# Antibody replacements against a MoaD/ThiS family protein

The target was a MoaD/ThiS family protein from Pseudomonadota: MNDATATDNNVTISIRLFGAFRQFGDDSTVTVTLPGNAQVRDVREALKAHYAGDDNALALLKASAFATDQAVLDDDDSLPEGEPLSILPPVCGG

The starting binder was an antibody Fv: VH: DVKLVESGGGLVKLGGSLKLSCAASGFDFGPILESWVRQTPEKRLELVATIIIEINSKYHPDTMKGRFTISRDNAKNTLYLQMSSLKSEDTALYYCARNSRGSRSRLEYWGQGTTLTVSS VL: DVVMTQTPLSLPVSLGDPASISCRSSQSLLNKDAYNKLHWYLQKPGQSPKLLIYKISNRASGVPDKFSGSGSGTDFTLKISRVEAEDQGVYFCSQDLKLSITFGGGTKLEIK

Computed backbone of the complex, before any changes:
């Protein structure tokens, strides 16, 4: 008999950029590809790779949170299904 | 070292209106989520409204919907609650609260509260 | 909405004794990754609530290790290994899975 396979296709996640993140490129979103069982921490890691070499972007990413329109997410939360994901930097005070 | 200070509470007649304010001061790395939470005379805590600040996403429980409106002036770092059609069950101590930036509770920092009394 | 039920409502405790507070949710607070958005607050007399335990078992900054939280799904427990006078107040559990945050009815802990 054929092996039972639990194939989980990668998903493409579009992250809406808010605040100071918009200054690191021309786009209003960043797209990453992750496994279907990924967590929010995996998005943060993918963005670290995306911003590699930009110390200002990496520092901002460390201080930022993720949210949907209906929830603020922790790093160990599952990715939302069918909802846009936003990265929310701290409001710049200096 | 964020300090939250509520104001605008007082004595209001049934059916009246009142606007609460919550001013934030101190070191502020920008909140993500802020809420109004009330404590009834029976000491129960109830969410009144929540806002996710940068995306301007707002939530009101059904019992508050249509009567209470949360809003924020980001330039003034001030949260508001517009209340109308006040009922006796709205008598409470009203707190503002905000999350920390860590993976913690949505309601880590609390003000000292402002009291609303609705009289017949 | 998720209803949070605390027991007991009143908890008199002798100085130095352990204490235990139960919180139940009307629906599971697990999502598919098996974590819970269940928190505990302490409101000392005359003060606003203060975060004590977040995400079931993590102590907030400055909270002594005599406080511990446990549970999963719908059943959660806060334990205090040795009660001292400064531990008096009302303890609330809360869930914040989504923006619809709800609280338990509170447990008043006092030294008898």
């Amino acid at each position: 008999m054929n092996d039972a396979t639990a194939t989980d296709n990668n998903v493409t996640i579009s992250i809406r950029l808010f605040g100071a993140f918009r200054q690191f490129g021309d786009d209003s979103t960043v797209t990453v590809t992750l496994p279907g069982n990924a967590q929010v921490r995996d998005v943060r890691e993918a963005l670290k790779a995306h911003y590699a070499g930009d110390d200002n972007a990496l520092a901002l990413l460390k201080a930022s949170a993720f949210a949907t329109d209906q929830a603020v997410l922790d790093d160990d939360d599952s990715l939302p299904e069918g909802e846009p994901l936003s990265i929310l930097p701290p409001v710049c005070g200096g | 070292d964020v300090k939250l200070v509520e104001s605008g509470g007082g004595l209001v007649k049934l059916g009246g209106s009142l606007k609460l304010s919550c001013a934030a001061s101190g070191f502020d790395f920008g909140p993500i989520l802020e809420s109004w939470v009330r404590q009834t005379p029976e000491k129960r805590l109830e969410l009144v409204a929540t806002i996710i600040i940068e995306i301007n996403s707002k939530y009101h429980p059904d019992t508050m919907k249509g009567r209470f409106t949360i809003s924020r002036d980001n330039a003034k770092n001030t949260l508001y609650l517009q209340m109308s059609s006040l009922k006796s069950e709205d008598t409470a101590l009203y707190y503002c609260a905000r999350n920390s930036r860590g993976s913690r509770s949505r309601l880590e920092y609390w003000g000292q509260g402002t009291t609303l009394t609705v009289s017949s | 909405d998720v209803v949070m039920t605390q027991t007991p409502l009143s908890l008199p405790v002798s100085l130095g004794d352990p204490a235990s507070i139960s919180c139940r949710s009307s629906q599971s607070l697990l999502n598919k990754d098996a974590y819970n958005k269940l928190h505990w607050y302490l409101q000392k007399p005359g003060q606003s609530p203060k975060l004590l335990i977040y995400k079931i078992s993590n102590r907030a900054s400055g909270v002594p290790d005599k406080f511990s939280g446990s549970g999963s799904g719908t059943d959660f427990t806060l334990k205090i290994s040795r009660v001292e006078a400064e531990d008096q107040g009302v303890y609330f559990c809360s869930q914040d899975l989504k923006l619809s945050i709800t609280f338990g009815g509170g447990t008043k802990l006092e030294i008898k």

Numbering runs sequentially along each chain. Antibody residues carry VH or VL, and unprefixed residues belong to the target. All structures and binding effects here came from computation, with nothing measured.

The site lay mainly in the target's C-terminal third. In the starting model, VH Ile32, Ile52 and Ile55 covered a nonpolar patch that included Phe18, Ala65, Ala71, Val72 and Leu88. Beside it, VL lysines faced the acidic loop residues Asp74, Asp76, Asp77 and Glu81. Each round was made from, and compared with, the incumbent, the best design up to then.

## 1. VL Y35I

This CDR-L1 replacement was predicted to be strongly deleterious. VL Tyr35 had only grazed Asp77, yet with isoleucine the complex could not be placed reliably. So faint a contact hardly explained the loss, though the ring may have supported the loop's shape.

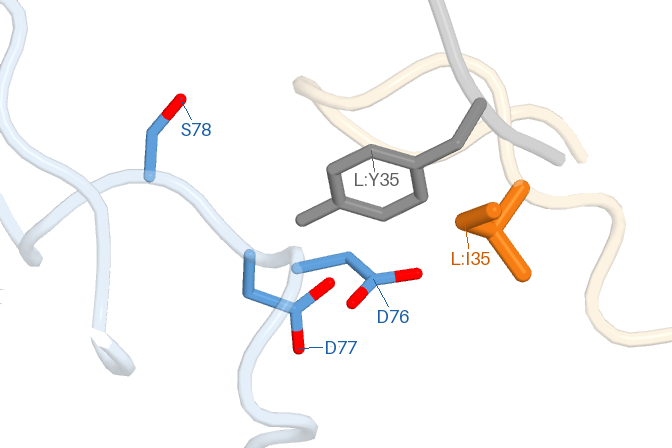
VL Y35I is shown near Asp76, Asp77 and Ser78, with the old side chain gray, the new one orange and target residues blue, as in all close-ups. Only one of the repeated predictions is pictured each time, with dashes for its possible hydrogen bonds; a bond that most other predictions lack is treated as absent in the text.

## 2. VH G30P/I55F/R101G/S103M

The prediction for this set, spanning all three VH loops, was strongly deleterious. VH Ile55 had rested on Phe18 and Asp69, and VH Arg101 on Pro90, while VH Gly30 and Ser103 lay near Val91 and Asp74, respectively. No dependable binding mode emerged, and no single replacement could be blamed.

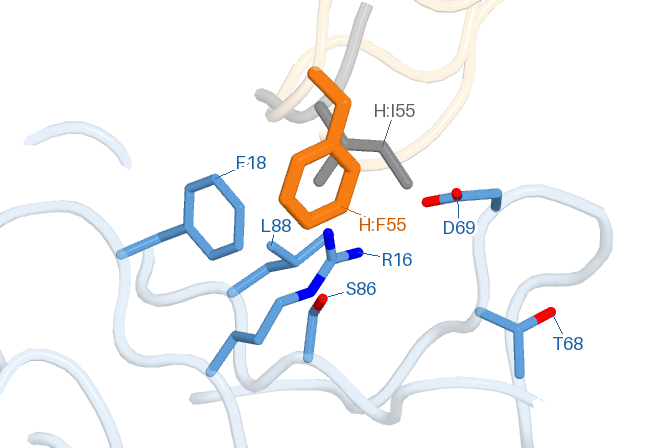
VH I55F is shown near Phe18, Asp69 and Leu88, with the variant laid onto the earlier design's pose.

## 3. VH I52W

Tryptophan at this CDR-H2 position was predicted to be strongly deleterious. VH Ile52 had sat against Ala71 and Val72, and the variant had no trustworthy docked structure. An indole is hydrophobic too, but it was probably too bulky for the space.

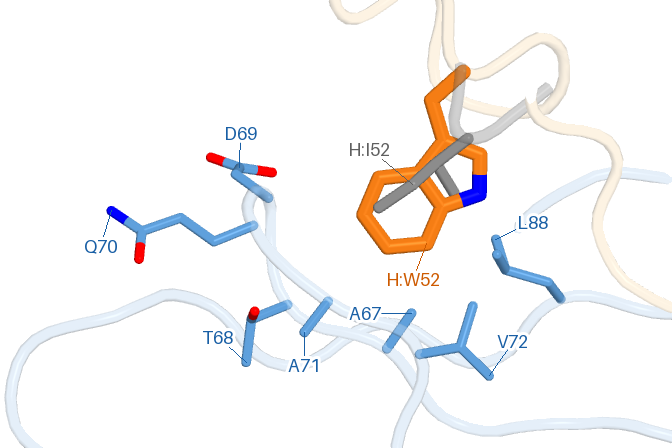
VH I52W is shown beside Ala71, Val72 and Leu88.

## 4. VH D28T

This CDR-H1 replacement was predicted to be beneficial, and the variant became the incumbent. Neither side chain touched the target consistently. Elsewhere, VH Asn77 and Arg98 gained hydrogen bonds to the backbone of the terminal Gly94, while VH Ile32 left Val72. Removing a negative charge may have helped the target's tail, which ends in a carboxylate, settle against VH.

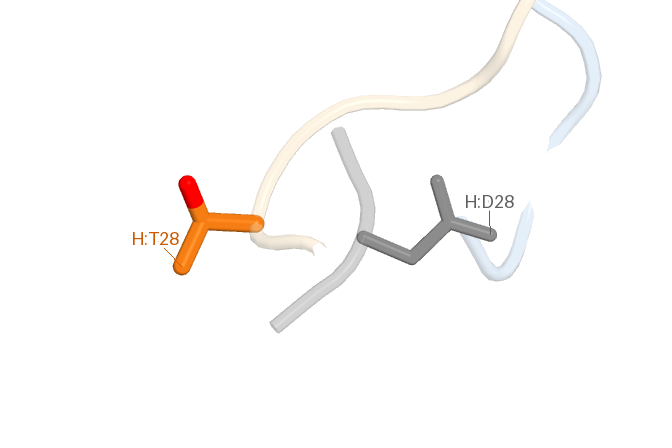
VH D28T is shown with the old binder laid onto the new pose and no target residue close enough to draw.

## 5. VL K32Y

The computed effect of this CDR-L1 replacement was deleterious. VL Lys32 had formed a salt bridge with Glu81. Tyrosine lay against Ser78 and Pro80 instead, and neighboring VL Asp33 lost its backbone hydrogen bond to Ser78. The new packing apparently did not repay those polar contacts.

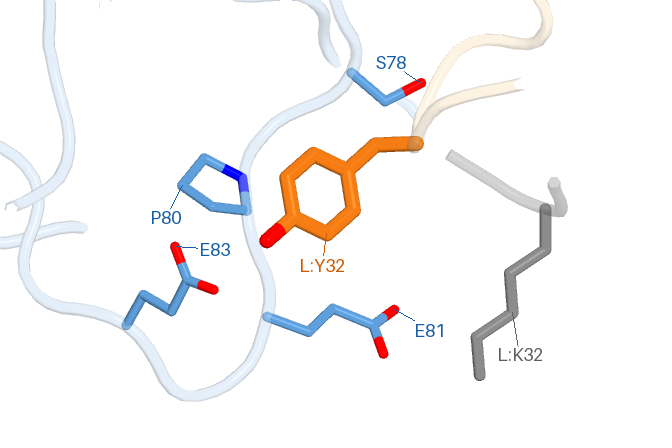
VL K32Y is shown near Ser78, Pro80 and Glu81, with the old binder laid onto the new pose.

## 6. VH I32V

Shortening this CDR-H1 side chain was predicted to be deleterious. VH Ile32 had reached Ala65, Leu88 and Pro90, whereas valine touched Ala65 and Val72. With one carbon fewer, it probably fitted the nonpolar patch less fully.

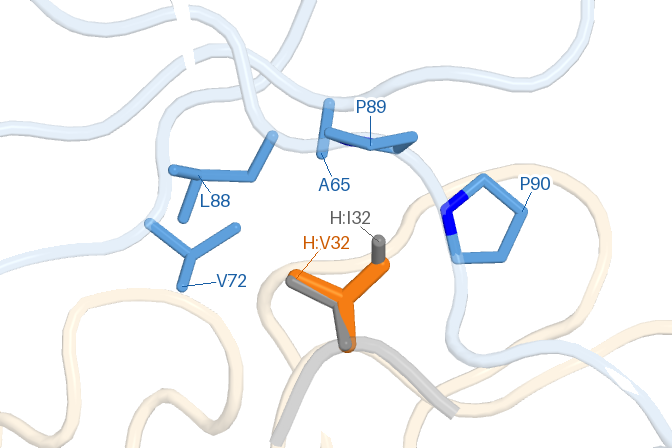
VH I32V is shown among Ala65, Val72, Leu88 and Pro90.

## 7. VH S57H with VL K55H

Together, the histidines were predicted to be deleterious. In CDR-H2, VH His57 kept serine's hydrogen bond to the Asp69 backbone. In CDR-L2, VL His55 hydrogen-bonded to Asp74 but lacked lysine's salt bridges to Asp74 and Asp76. VL Asp33 also lost its bond to Ser78. Histidine is mostly uncharged at neutral pH, which made lost charge pairing a plausible, though unisolated, cause.

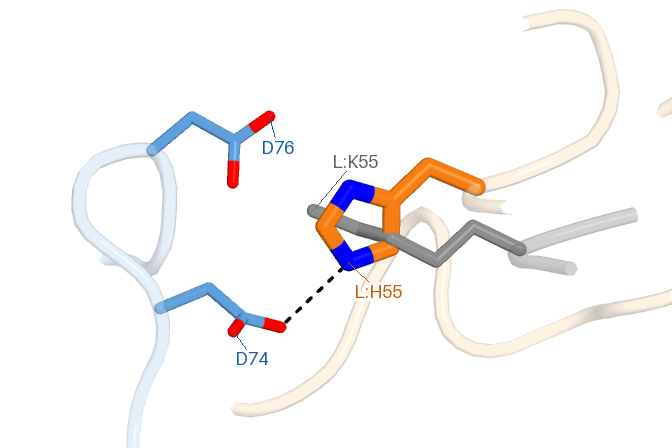
VL K55H is shown facing Asp74 and Asp76.

## 8. VH I32F/I52V/I53E/E54D

This combination was predicted to be strongly deleterious, and it left the docking uncertain. The original residues had covered much of the nonpolar surface, with VH Ile32 on Ala65, Leu88 and Pro90, VH Ile52 on Ala71 and Val72, VH Ile53 on Val91, and VH Glu54 on Leu88. Altered shapes and an added charge could each have disturbed that fit.

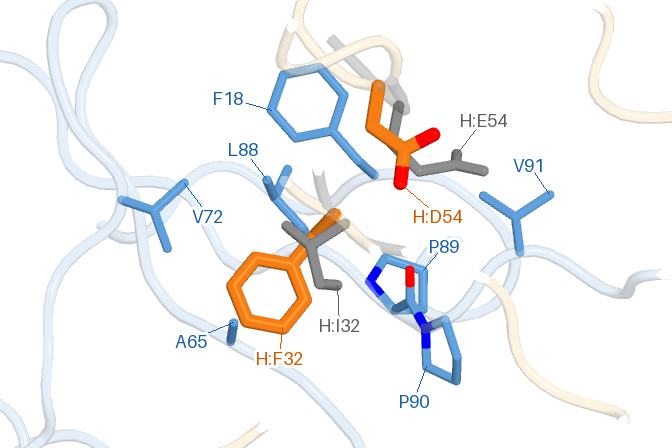
VH I32F and E54D are shown near Phe18, Ala65, Leu88 and Pro90.

## 9. VH E54L/R98Y/S103R/R106Y

These replacements were predicted to be neutral overall, so the incumbent stayed. VH Leu54 met Phe18 and Pro89, where glutamate had met Leu88. In CDR-H3, VH Arg103 paired with Asp75 but approached the like-charged Arg44. Neither tyrosine held a steady contact, and VH Arg98's bond to Gly94 was gone. The tail gained backbone bonds with VH Gly26 and Phe27 while losing contacts at Val91. Gains and losses may have cancelled.

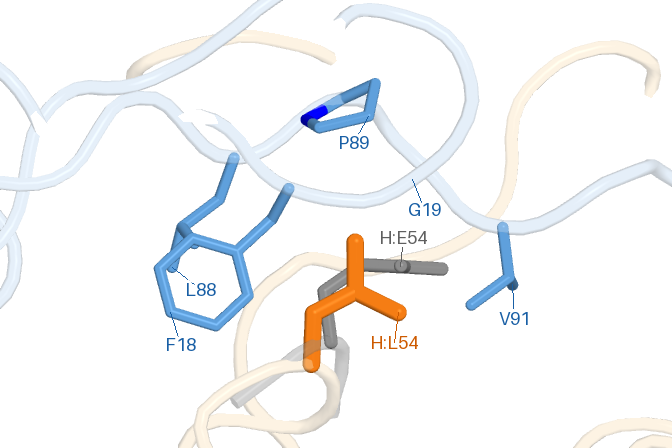
VH E54L is shown near Phe18, Leu88 and Pro89.

## 10. VH G30S with VL D33N

The pair was predicted to be beneficial and was carried forward. VH Gly30 had merely brushed the tail, whereas VH Ser30 made a backbone-to-backbone hydrogen bond with Val91, whose contacts with VH Pro31, Ile53 and Asn74 lapsed. VH Thr28 bonded to the Gly93 backbone, VH Phe27 met Gly93, and VH Phe29 met Pro90.

VL Asn33 still hydrogen-bonded to Ser78, also touched Gln39, and removed a negative charge beside the acidic loop. Either replacement, or both, could have supplied the gain.

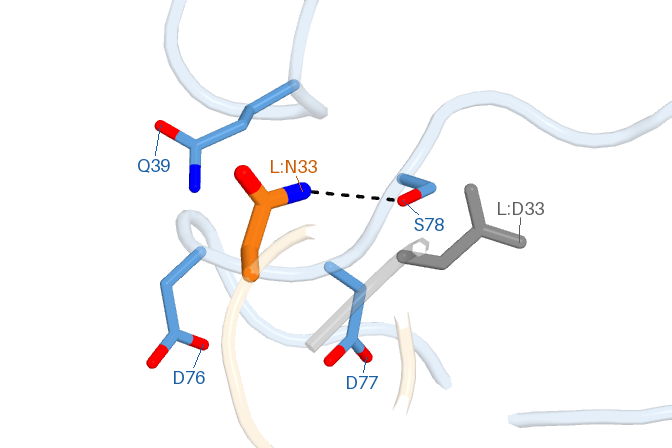
VL D33N is shown near Gln39, Asp77 and Ser78, with the old binder laid onto the new pose.

## 11. VH I32P

Proline here was predicted to be deleterious. It touched Ala65 and Val72, just as isoleucine did in this incumbent, so the contact partners offered no explanation. A poorer fit or a constrained CDR-H1 backbone was possible.

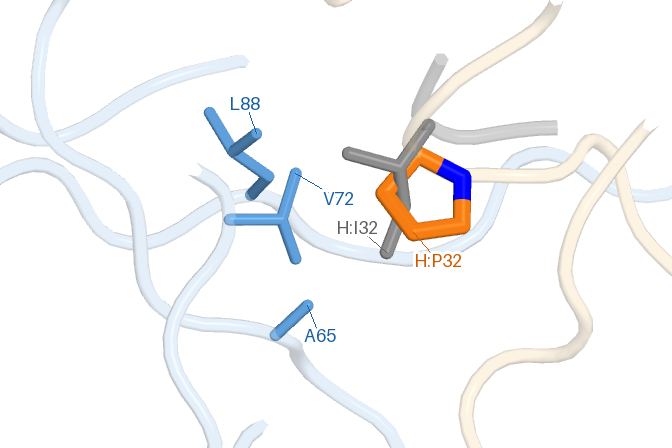
VH I32P is shown beside Ala65, Val72 and Leu88.

## 12. VH I32P with VL N31D

Combining that proline with a CDR-L1 aspartate also gave a deleterious prediction. VH Pro32 again lay on Ala65 and Val72, and VL position 31 had no lasting target contact before or after. The aspartate did not rescue the proline, and its own effect remained unclear.

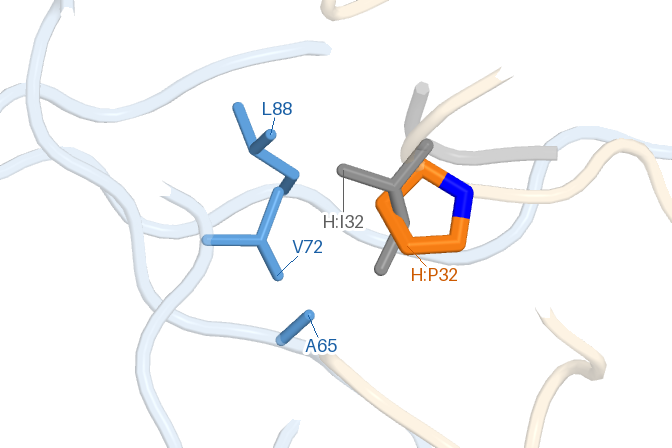
VH I32P from this paired variant is shown near Ala65, Val72 and Leu88.

## 13. VH I52T

A strongly deleterious effect was predicted for threonine. It lost isoleucine's packing on Ala71 and Val72, and VH Phe27 left Gly93. New contacts from VH Ser30 to Gly93 and VL Lys32 to Glu81 did not compensate. Taken with the tryptophan result, this suggested that the position needed both a nonpolar surface and the proper size.

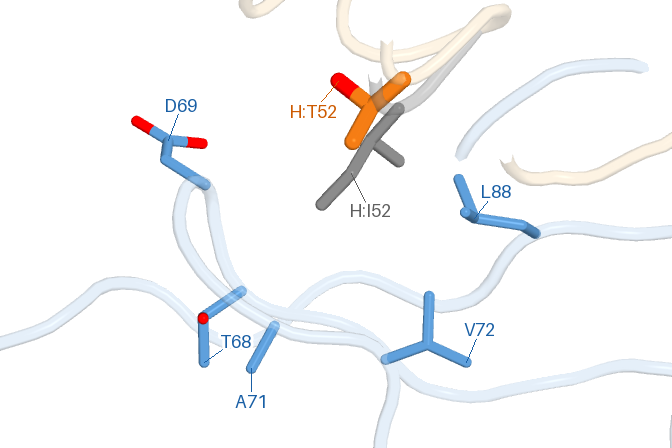
VH I52T is shown beside Ala71, Val72 and Leu88.

## 14. VH F29P

This CDR-H1 replacement was predicted to be deleterious. VH Phe29 had lain along Pro90, Val91 and Cys92, while proline kept no stable contact. The flanking backbone bonds, VH Thr28 to Gly93 and VH Ser30 to Val91, disappeared too. Proline lacks both the aromatic ring and a backbone NH, and it probably disrupted the loop's pairing with the tail.

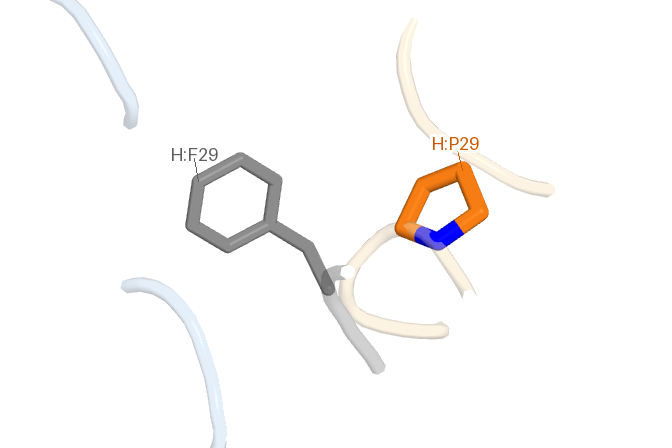
VH F29P is shown with the old binder laid onto the new pose and no target residue close enough to draw.

## 15. VH T28D

Restoring the original aspartate was deleterious in the prediction. VH Thr28's backbone bond to Gly93 vanished, as did packing by VH Phe27 on Gly93 and VH Phe29 on Pro90 and Cys92, although VH Ser30 gained a bond to Val91. As in round 4, a negative charge here seemed to suit the tail poorly.

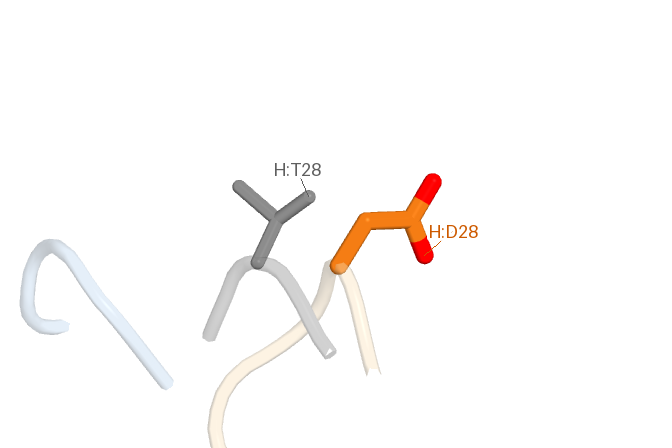
VH T28D is shown with no target residue close enough to draw.

## 16. VH S57P with VL K32N/K98N/L99P

This group was predicted to be strongly deleterious. VH Pro57 still touched Asp69 but lost the hydrogen bond. In CDR-L3, VL Pro99 gave up leucine's backbone bond and most of its packing with Gln70, although VL Asn98 settled onto Gln70 and Ala71. VL Asn32 lost lysine's faint contacts, and VL Lys37 no longer paired with Asp74. Proline cannot donate hydrogen bonds, which could explain part of the loss.

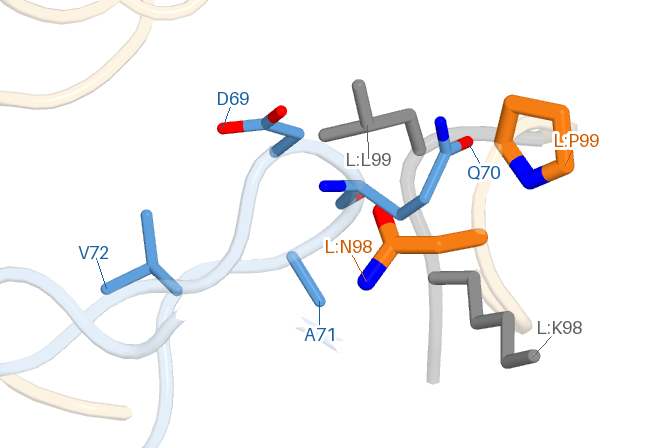
VL K98N and L99P are shown near Asp69, Gln70 and Ala71.

## 17. VH E54I/S57Q/N99R/R101Y

The set was predicted to be beneficial and became the incumbent. VH Ile54 packed against Phe18 and Leu88, which glutamate had only skimmed, and VH Gln57 preserved the bond to the Asp69 backbone. VH Arg99 reached Val72 and formed a salt bridge with Asp74, where asparagine had made no steady contact.

VH Tyr101 kept arginine's contacts with the Leu88 backbone and Pro90, and added packing on Ala65, Leu88 and Pro89 and a hydrogen bond to the Pro89 backbone. VH Arg98 regained Gly94, while VH Phe27 left Gly93 and VH Leu33 left Val72. Fuller nonpolar coverage and added charge pairing probably helped, but no replacement was tested alone.

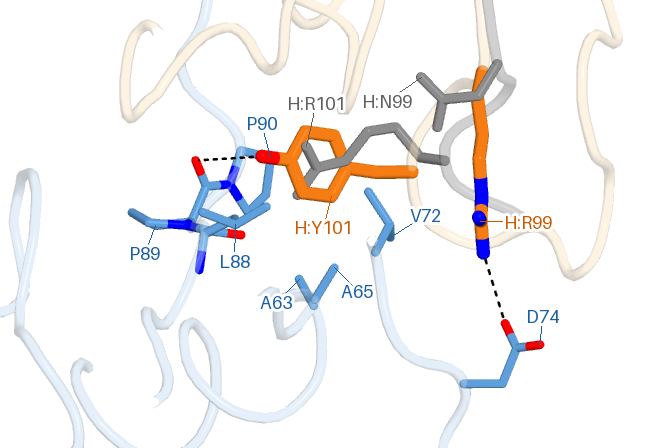
VH R101Y and N99R are shown near Ala65, Val72, Asp74, Leu88, Pro89 and Pro90.

## The resulting design and the target's preferences

The best design came from round 17 and carried VH D28T/G30S/E54I/S57Q/N99R/R101Y with VL D33N. It had a confidently modelled interface and was predicted to be far better than the start.

Its sequence was: VH: DVKLVESGGGLVKLGGSLKLSCAASGFTFSPILESWVRQTPEKRLELVATIIIIINQKYHPDTMKGRFTISRDNAKNTLYLQMSSLKSEDTALYYCARRSYGSRSRLEYWGQGTTLTVSS VL: DVVMTQTPLSLPVSLGDPASISCRSSQSLLNKNAYNKLHWYLQKPGQSPKLLIYKISNRASGVPDKFSGSGSGTDFTLKISRVEAEDQGVYFCSQDLKLSITFGGGTKLEIK

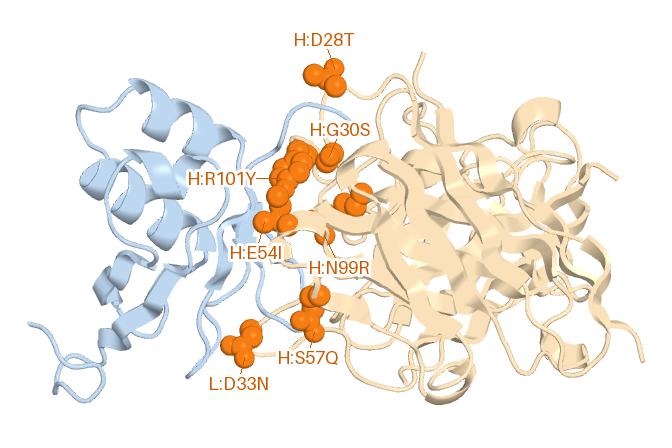
The whole final complex is shown with the target pale blue, the binder pale orange and side chains that differ from the start as orange spheres.

On the nonpolar patch, the predictions favored closely fitted side chains, most clearly VH Ile52 at Val72 and VH Ile32 at Ala65 and Val72. VH Ile54 and Ile55 by Phe18, and VH Tyr101 over Leu88 to Pro90, completed that surface, although their support came only from grouped replacements.

Along the tail, from Pro90 to Gly94, they favored uncharged VH Thr28, aromatic VH Phe29 and a CDR-H1 free to pair backbone with backbone, as VH Ser30 did. At the acidic loop they favored positive charge, supplied by VL Lys32, Lys37 and Lys55 and VH Arg99 and Arg106. Hydrogen bonds from VH Gln57 to Asp69, VL Leu99 to Gln70 and VL Asn33 to Ser78 lined the edges.

The predictions argued against tryptophan or threonine at VH 52, valine or proline at VH 32, proline at VH 29 and aspartate at VH 28. They also disfavored giving up lysines that faced the acidic loop, or exchanging VL Tyr35 for isoleucine, despite how little that tyrosine touched the target.